The target is an antitoxin of the RelE/RelB family from a member of the Thermoactinomycetaceae, possibly one domain of a longer protein. Antitoxins of this kind hold a partner toxin in check. The binder is a nanobody, a single antibody domain that reaches its target mainly through three loops, CDR1, CDR2 and CDR3.

The site on the target combines strands, a helix and loops. Its middle is the strand segment L75, M76, W77 and N78, which offers greasy and aromatic surface as well as exposed backbone. On one side runs a helix with D92, E95, Y96 and N99. On the other lie strand residues E57, I59, E61 and E69. Much of the surface is acidic, with R113 a positive exception in a nearby loop.

Every structure and every verdict on binding here comes from a structure prediction model; nothing has been measured in an assay. Residues are numbered sequentially along each chain, so antibody numbering schemes will not match.

Target sequence: MLMQPALSTDVRKNWSEFFDMVVRGKPQAVQRNRDLAMFIALPHMREILKRYRFTLEIIQEDDGSFTGELQEVDLMWNTDSIDQLKKILAQDLMEYARNYMEEFNLHFHSPNRRDHFPYVLHVLIHDNLVDIVKLIDGDLERT

Starting nanobody: QVQLQESGGGLVQAGGSLRLSCAASGNDSSINSMGWYRQAPGKEREFVAAISFSGFTNYADSVKGRFTISRDNAKNTVYLQMNSLKPEDTAVYYCASGGLKYWGQGTQVTVSS

Here is the predicted structure of the unmutated complex.
Amino acid sequence: MLMQPALSTDVRKNWSEFFDMVVRGKPQAVQRNRDLAMFIALPHMREILKRYRFTLEIIQEDDGSFTGELQEVDLMWNTDSIDQLKKILAQDLMEYARNYMEEFNLHFHSPNRRDHFPYVLHVLIHDNLVDIVKLIDGDLERT
Amino acid sequence: QVQLQESGGGLVQAGGSLRLSCAASGNDSSINSMGWYRQAPGKEREFVAAISFSGFTNYADSVKGRFTISRDNAKNTVYLQMNSLKPEDTAVYYCASGGLKYWGQGTQVTVSS
């Protein structure tokens, strides 16, 4: 590994100093035996994840309802209320993201769902539904 | 890559019932959300029913109260229970998954009067 890791025993002995170096400095690698992990400050993680956004595509159905889809994570919804479409998709996305982490080995080791991980993580670092809605790009005026 | 296979179609008299199944297969066949669509000869494909990852359901007005969508996550299968069938329900029924990325080959439903 080109990045030189800190030893886990040294990190434990100097936890406050290590945490401060991560938050105010730069990402750090930590090694315990053969295992490696990384500590990354949230602002740096946001920089990595900022491009993982959702594209809403909308189809108007024959009955006047609207079908929206988020192809990045294989989600869709149909509703009569187009104002509710992004909100319901964001709610469904939040539930999927939580379940992804609860069942991480199932999802991450699934070939169809491995690529969802950065999108899932980007959702989970936000605080509320309103913020998740802002990750969904697209407008009802685009047909 | 997900492969979808519909089953349960057939010929039924008006007022009858059918249960359609959509089984997902492939290396990993997990389904996030899924929709049922249908296409009658000479017509455009139309929305029938949807089930979200969270379990919310919605139906086209023409099938509300008669059709029920459900899912069995253990089997990676989604069902469409069709009751009180009408000749107007005659169509090829398709399931779609993966944000409408994956589609089955369709199953024929024919409702005779």

What happens when two CDR2 residues beside W77 are trimmed, F to L at position 56 and N to S at position 58? In the starting design, F56 rests against the target's W77, while N58 touches W77 and N78 and hydrogen-bonds to both the backbone and side chain of N78. The double substitution is predicted to stabilize the complex, so L56 and S58 enter the reference. Both new residues keep their predecessors' contacts, and nearby S54 now also touches E95. That is a small change, and the contacts do not really explain the gain.

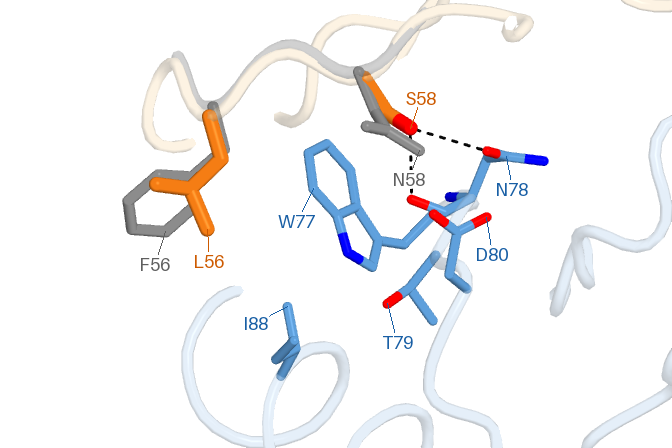
Binder substitutions F56L and N58S near target residues W77, N78, T79, D80 and I88, with old side chains gray, new ones orange and the target blue. Here and below, any dashes link polar atoms that lie close in one sampled model; the description keeps to bonds found in a majority of the models.

Can CDR2 and CDR3 both take more side chain, with S to Q at position 52 and G to P at position 98? In the reference, S52 sits against W77, and G98 only grazes D74. The pair is disfavored by the calculation, and the reference stays put. Yet Q52 adds a hydrogen bond to the backbone of M76 and reaches D92, while P98 lies against E69, D74, L75 and M76. S58 loses its hydrogen bond to the N78 side chain, but the contacts as a whole do not account for the poorer result.

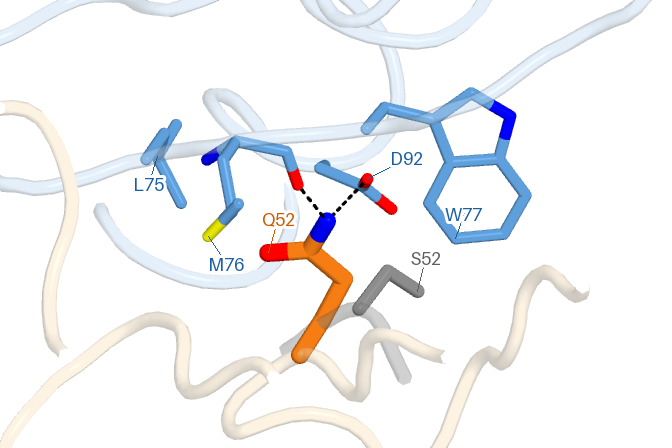
The binder substitution S52Q, drawn with target residues L75, M76, W77 and D92.

What if N becomes H at position 32, G becomes M at position 35 and L becomes V at position 100? N32, in CDR1, hydrogen-bonds to the backbone of V73 and touches L75 and Y96; G35 lightly meets M76; L100, in CDR3, leans on E69. By the model, this variant is less likely to bind, so none of the three is kept. H32 touches D74, Y96 and R113 but makes no hydrogen bond, which may be part of the cost. M35 gains contact with T67 and M76, while V100 no longer holds a steady contact.

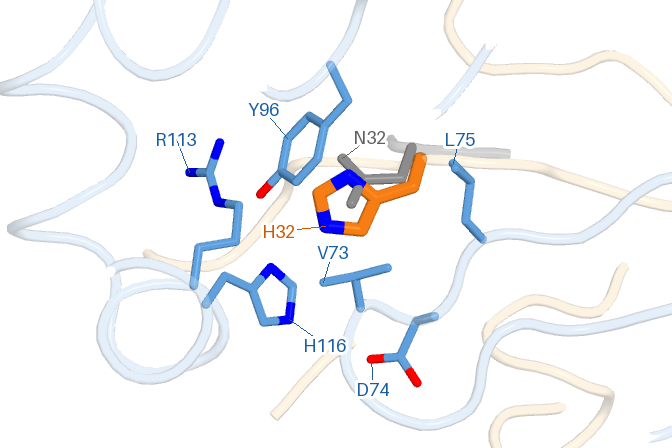
The binder substitution N32H, drawn with target residues V73, D74, L75, Y96, R113 and H116.

How does the site respond to N to L at position 27, A to Y at position 50 and F to N at position 53? N27 lightly touches P111, and A50 skims M76, W77 and N78. F53 does more: it lies against E95, Y96 and N99 on the helix, and its backbone hydrogen-bonds to D92. Predicted affinity is far lower, and the model cannot settle on a reliable placement, so there are no new contacts to read. One likely factor is that asparagine lacks the aromatic surface F53 offers Y96, though the other two substitutions could matter as much.

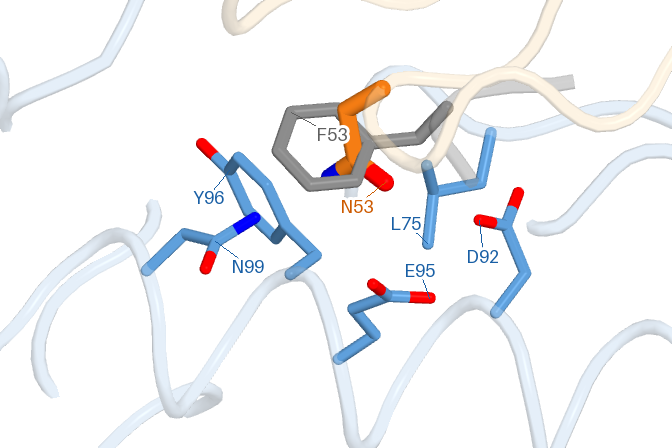
The binder substitution F53N, drawn with target residues L75, D92, E95, Y96 and N99.

Would a positive charge suit the acidic helix, with F to K at position 53 alongside S to W at position 29? S29 has no steady contact with the target, while F53 still covers E95, Y96 and N99. The calculation strongly disfavors the pair, again without a dependable pose, and the reference is unchanged. Lysine could in principle attract D92 and E95, but it also gives up the aromatic ring, which may outweigh the charge. The new tryptophan could equally be at fault.

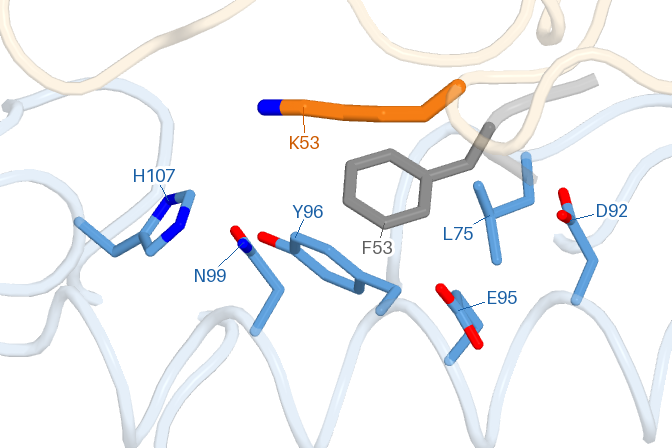
The binder substitution F53K, laid onto the earlier design's pose, with target residues L75, D92, E95, Y96, N99 and H107.

What does a subtler change at the same place do, F to Y at position 53, together with L to M at position 56? The starting point is F53 against the helix and L56 against W77. This variant is predicted to stabilize the complex, and Y53 and M56 join the reference. Y53 keeps its ring against Y96 and E95, touches L75, retains the backbone hydrogen bond to D92 and gains a hydrogen bond to N99. M56 reaches I88 as well as W77, while S54 lets go of E95. The tyrosine hydroxyl probably helps by adding polarity without losing the ring, but methionine's share is not separated out.

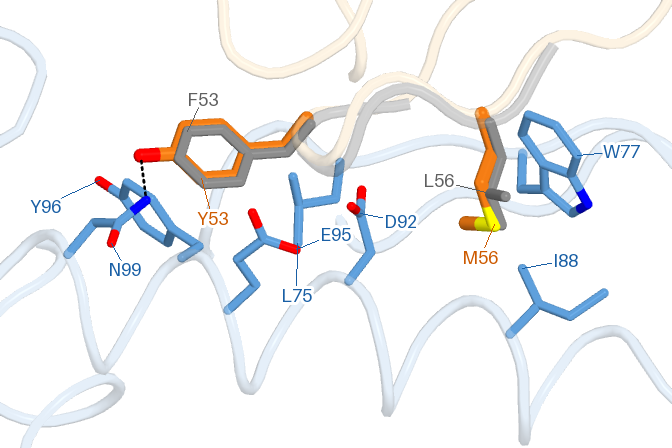
The binder substitutions F53Y and L56M, drawn with target residues L75, W77, I88, D92, E95, Y96 and N99.

Can the middle of the interface absorb S to H at position 33, M to V at position 56 and T to M at position 57? S33, in CDR1, hydrogen-bonds to the backbone of M76 and touches its side chain; M56 covers W77 and I88; T57 just reaches W77. The complex is predicted to be strongly destabilized, and no trustworthy arrangement emerges. Histidine is much larger than serine and may not fit against M76, but three simultaneous changes leave that open. The reference keeps S33, M56 and T57.

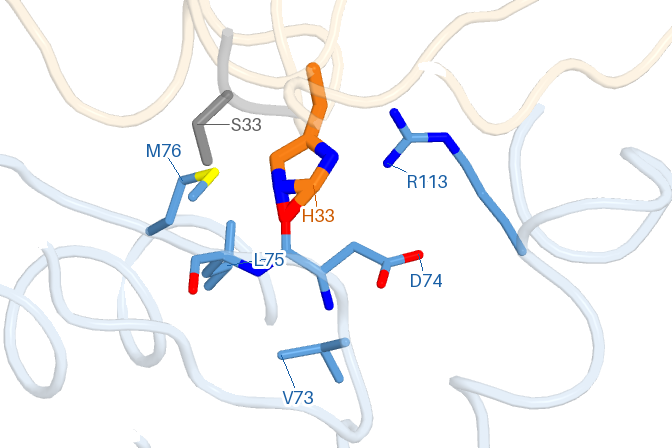
The binder substitution S33H, drawn with target residues V73, D74, L75, M76 and R113.

Does more aromatic surface help, with M to W at position 56 and G to Y at position 98? M56 spans W77 and I88, and G98 makes only faint contact with E69, D74, L75 and M76. By the model, the variant is much less likely to bind, so both residues revert. This happens even though W56 touches W77, I88 and Q91, and Y98 covers V73, D74 and M76. The visible loss is the salt bridge between the binder's K101 and the target's D74, which may contribute but hardly explains so large a drop.

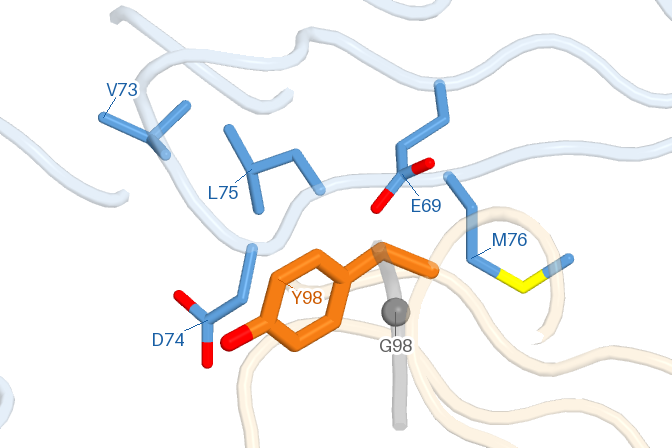
The binder substitution G98Y, drawn with target residues E69, V73, D74, L75 and M76.

What about tyrosine instead, M to Y at position 56, with position 58 returned from S to its original N? M56 touches W77 and I88, while S58 meets W77 and N78 and hydrogen-bonds to N78's backbone and side chain. Predicted affinity is far lower, and the reference holds. Y56 stays on W77 but leaves I88; N58 keeps both hydrogen bonds but less of the packing. S54 gains a hydrogen bond to E95, yet K101 again loses its salt bridge with D74. That lost attraction of opposite charges is a possible factor, not a full explanation.

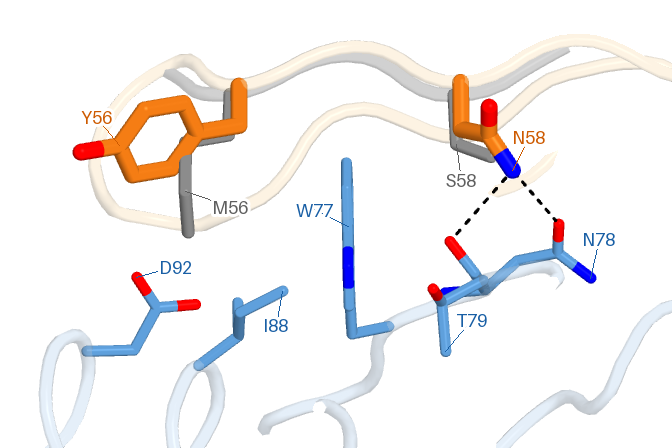
The binder substitutions S58N and M56Y, drawn with target residues W77, N78, T79, I88 and D92.

Is there room to exchange S for G at position 33, T for M at position 57 and S for H at position 58? S33 hydrogen-bonds to the backbone of M76, T57 lies at the edge of W77, and S58 holds N78 through two hydrogen bonds while touching W77. The calculation disfavors this combination heavily and offers no firm pose. The bulkier histidine may not fit where serine sits, but the result cannot be pinned on any one change. All three are dropped.

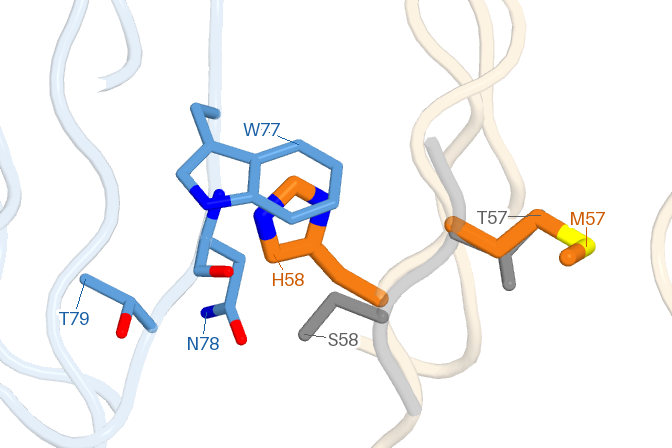
The binder substitutions S58H and T57M, laid onto the earlier design's pose, with target residues W77, N78 and T79.

What if CDR3 gets longer side chains, G to R at position 98 and L to Y at position 100, while I becomes Y at position 51? I51 has no steady contact with the target, G98 only brushes it, and L100 rests on E69. This variant is far more likely to bind, by the model, and Y51, R98 and Y100 all pass into the reference. R98 lies along E69 and Q71 and hydrogen-bonds to both the backbone and side chain of Q71. Y100 covers I59 and E61 and hydrogen-bonds to E61. Y51 adds only a light touch on W77. Elsewhere, N32 trades its hydrogen bond to V73's backbone for one to D74, Y37 gains one to E69, and K101 now pairs with E57. A long, positive arginine plausibly suits this acidic stretch, although the three effects are not isolated.

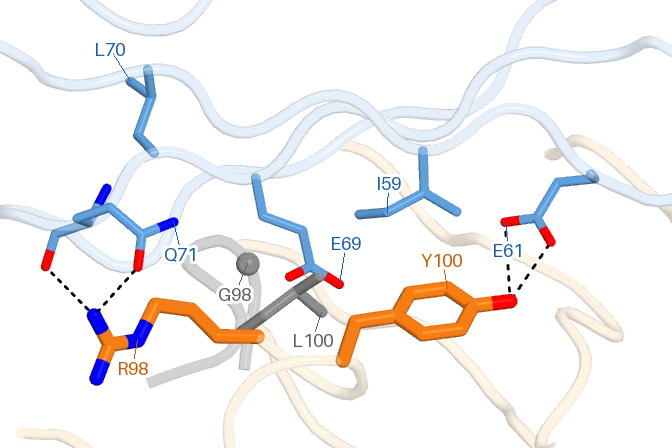
The binder substitutions L100Y and G98R, with the old binder laid onto the new pose and target residues I59, E61, E69, L70 and Q71 drawn.

With that CDR3 in place, how sensitive are the small CDR1 and CDR2 residues to S to T at position 33 and T to S at position 57? S33 now hydrogen-bonds to the backbone of both D74 and M76, and T57 still makes slight contact with W77. The pair is predicted to destabilize the complex severely, so the reference stands. T33 touches L75 and M76 but loses those hydrogen bonds, while S57 behaves like T57. R98 also lets go of Q71's side chain, and Y100 loses its hydrogen bond to E61. Threonine's extra bulk may be what disturbs the fit.

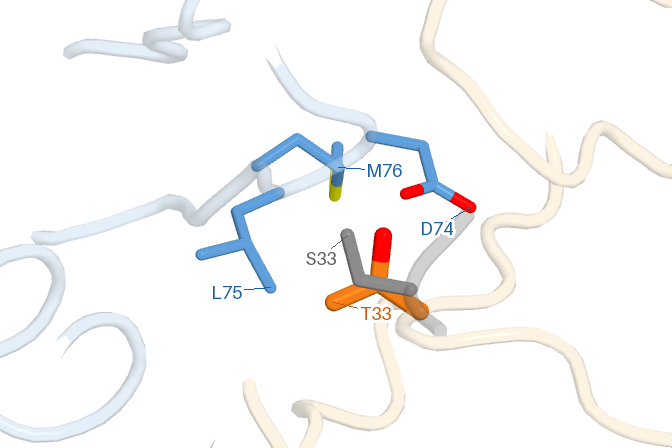
The binder substitution S33T, drawn with target residues D74, L75 and M76.

Can S become Y at position 33 while G becomes N at position 99 and K becomes N at position 101? S33 holds the backbone of D74 and M76, G99 makes a backbone hydrogen bond to E69, and K101 forms a salt bridge with E57. Predicted affinity falls steeply, no pose can be relied on, and nothing is adopted. Asparagine is uncharged and cannot replace the lysine's salt bridge, which is one likely cost among several.

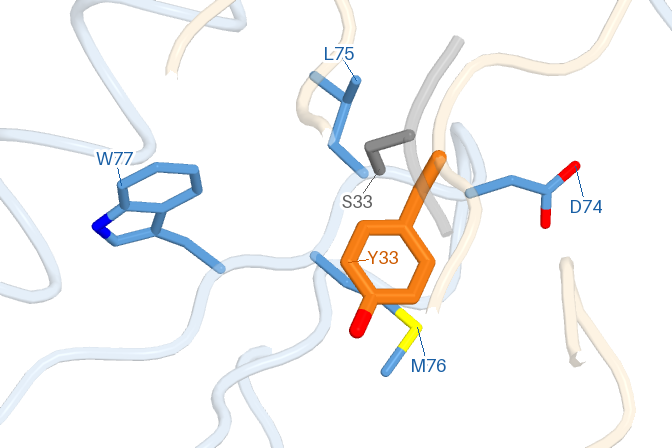
The binder substitution S33Y, drawn with target residues D74, L75, M76 and W77.

What follows from M to Q at position 34, Y to D at position 53 and K to Y at position 101? M34 has slight contact with M76. Y53 covers L75, D92, E95 and Y96 and hydrogen-bonds to N99, while K101 pairs with E57. The model rates this variant much less likely to bind and gives no clear placement, so the earlier residues remain. Aspartate at 53 would bring negative charge toward D92 and E95, where repulsion is expected, though the loss of K101 may also count.

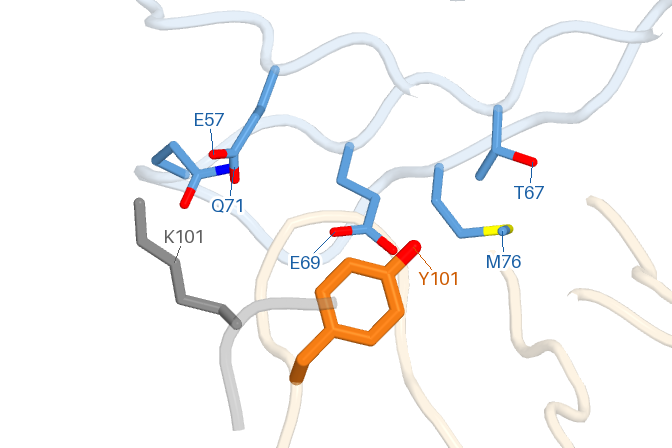
The binder substitution K101Y, laid onto the earlier design's pose, with target residues E57, T67, E69, Q71 and M76.

Do the edges of the interface matter as much, with S to K at position 30 and Y to M at position 59? S30 makes a backbone hydrogen bond to R113, and Y59 slightly touches D63. The calculation neither favors nor disfavors the pair to any real degree, and the reference is left as it was. K30 keeps the same hydrogen bond, while M59 loses its faint contact. Because the bond at position 30 comes from the backbone, the side chain there probably matters little.

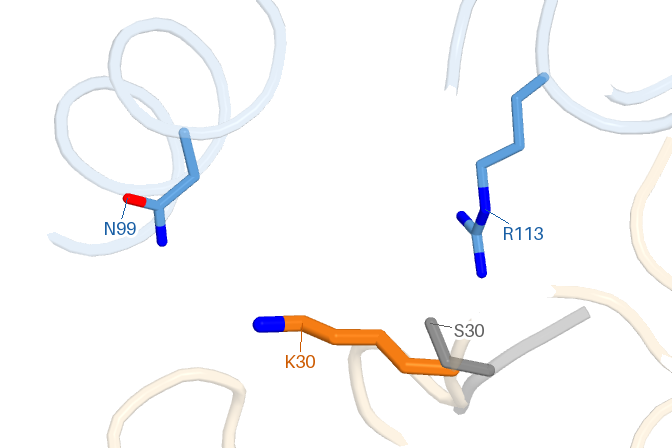
The binder substitution S30K, drawn with target residues N99 and R113.

Would still more positive charge help, with Y to R at position 100 and K to R at position 101, plus S to I at position 52? S52 touches W77, Y100 covers I59 and hydrogen-bonds to E61, and K101 pairs with E57. The complex is predicted to be far less stable, and the three substitutions are set aside. R100 does form a salt bridge with E61, and I52 reaches D92 as well as W77. But R101 loses E57 and only grazes Q71, while N32 and Y37 lose their hydrogen bonds to D74 and E69. Positive charge alone is apparently not enough if it disrupts existing pairings.

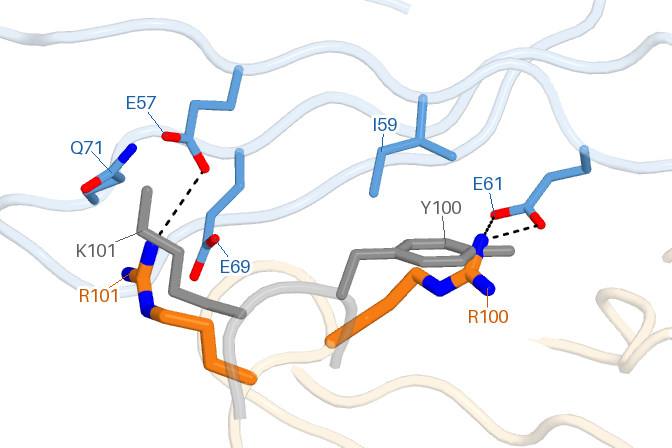
The binder substitutions Y100R and K101R, drawn with target residues E57, I59, E61, E69 and Q71.

How much do two apparently busy side chains contribute, if S becomes A at position 33 and Y becomes D at position 100? S33 hydrogen-bonds to the backbone of D74 and M76, and Y100 engages I59 and E61. Predicted affinity is about the same, so the reference does not change. A33 touches L75 but makes no hydrogen bond, D100 has no steady contact, and R98 loses its bond to Q71's side chain. The only listed gain is a backbone hydrogen bond from Q1 to N112. The contacts suggest a loss the model does not report.

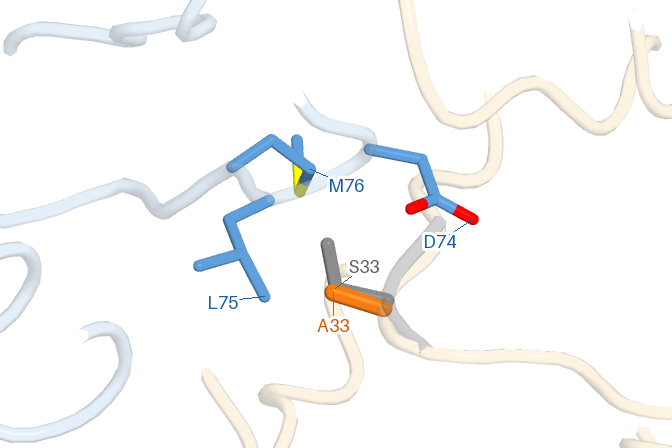
The binder substitution S33A, drawn with target residues D74, L75 and M76.

And if position 100 goes from Y to P while position 97 goes from S to T? S97 sits against D74, and Y100 again covers I59 and E61. This variant comes out level with the reference in the calculation, which therefore keeps S97 and Y100. T97 preserves the contact with D74, but P100 makes none that lasts. R98 loses its bond to Q71's side chain, and K101 its salt bridge with E57. Meanwhile, the binder's R45 forms a salt bridge with E61, which may offset some of that, and Q1 hydrogen-bonds to the backbone of E72.

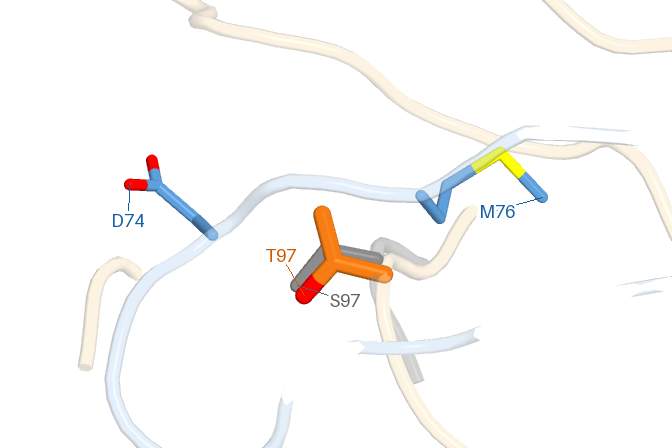
The binder substitution S97T, drawn with target residues D74 and M76.

The best design overall is therefore the one that brought in Y51, R98 and Y100 on top of Y53, M56 and S58. It differs from the start at those six positions, and the model favors it by a wide margin.

Final nanobody: QVQLQESGGGLVQAGGSLRLSCAASGNDSSINSMGWYRQAPGKEREFVAAYSYSGMTSYADSVKGRFTISRDNAKNTVYLQMNSLKPEDTAVYYCASRGYKYWGQGTQVTVSS

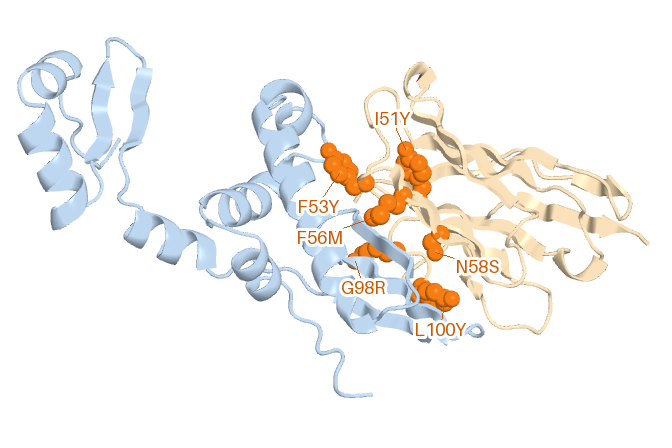
The whole final complex, with the target pale blue, the binder pale orange and the side chains that differ from the start as orange spheres.

What does this target want from a binder? The predictions favor an aromatic residue at position 53, facing the helix around Y96. Tyrosine does best there, adding a hydrogen bond to N99, while variants with asparagine, lysine or aspartate all fare far worse, each alongside other changes.

Over the strand segment from D74 to N78, they favor small, snug side chains. Position 33 does well with serine and tolerates alanine in the one pairing tried; variants with threonine, histidine, tyrosine or glycine all drop sharply. Serine also serves at 52 and 58, where larger replacements come with poorer results. At position 56, methionine over W77 is the best choice seen, and variants with valine, tyrosine or tryptophan do much worse.

On the acidic side, arginine at 98 arrives with the largest gain, shared with Y51 and Y100, whereas proline and tyrosine at 98 appear only in poorer variants. Lysine at 101 is worth keeping: variants replacing it with asparagine, tyrosine or even arginine fall far behind, although its salt bridge can be absent without a predicted penalty. Tyrosine at 100 makes good contacts but looks replaceable, since variants with aspartate or proline hold level.

The things to avoid are negative charge facing D92 and E95, bulk at position 33, and the assumption that more contact means better binding. Several variants here gain contacts and are still predicted to bind less well. Because most substitutions were tried in groups, these remain leanings of the model, not settled rules.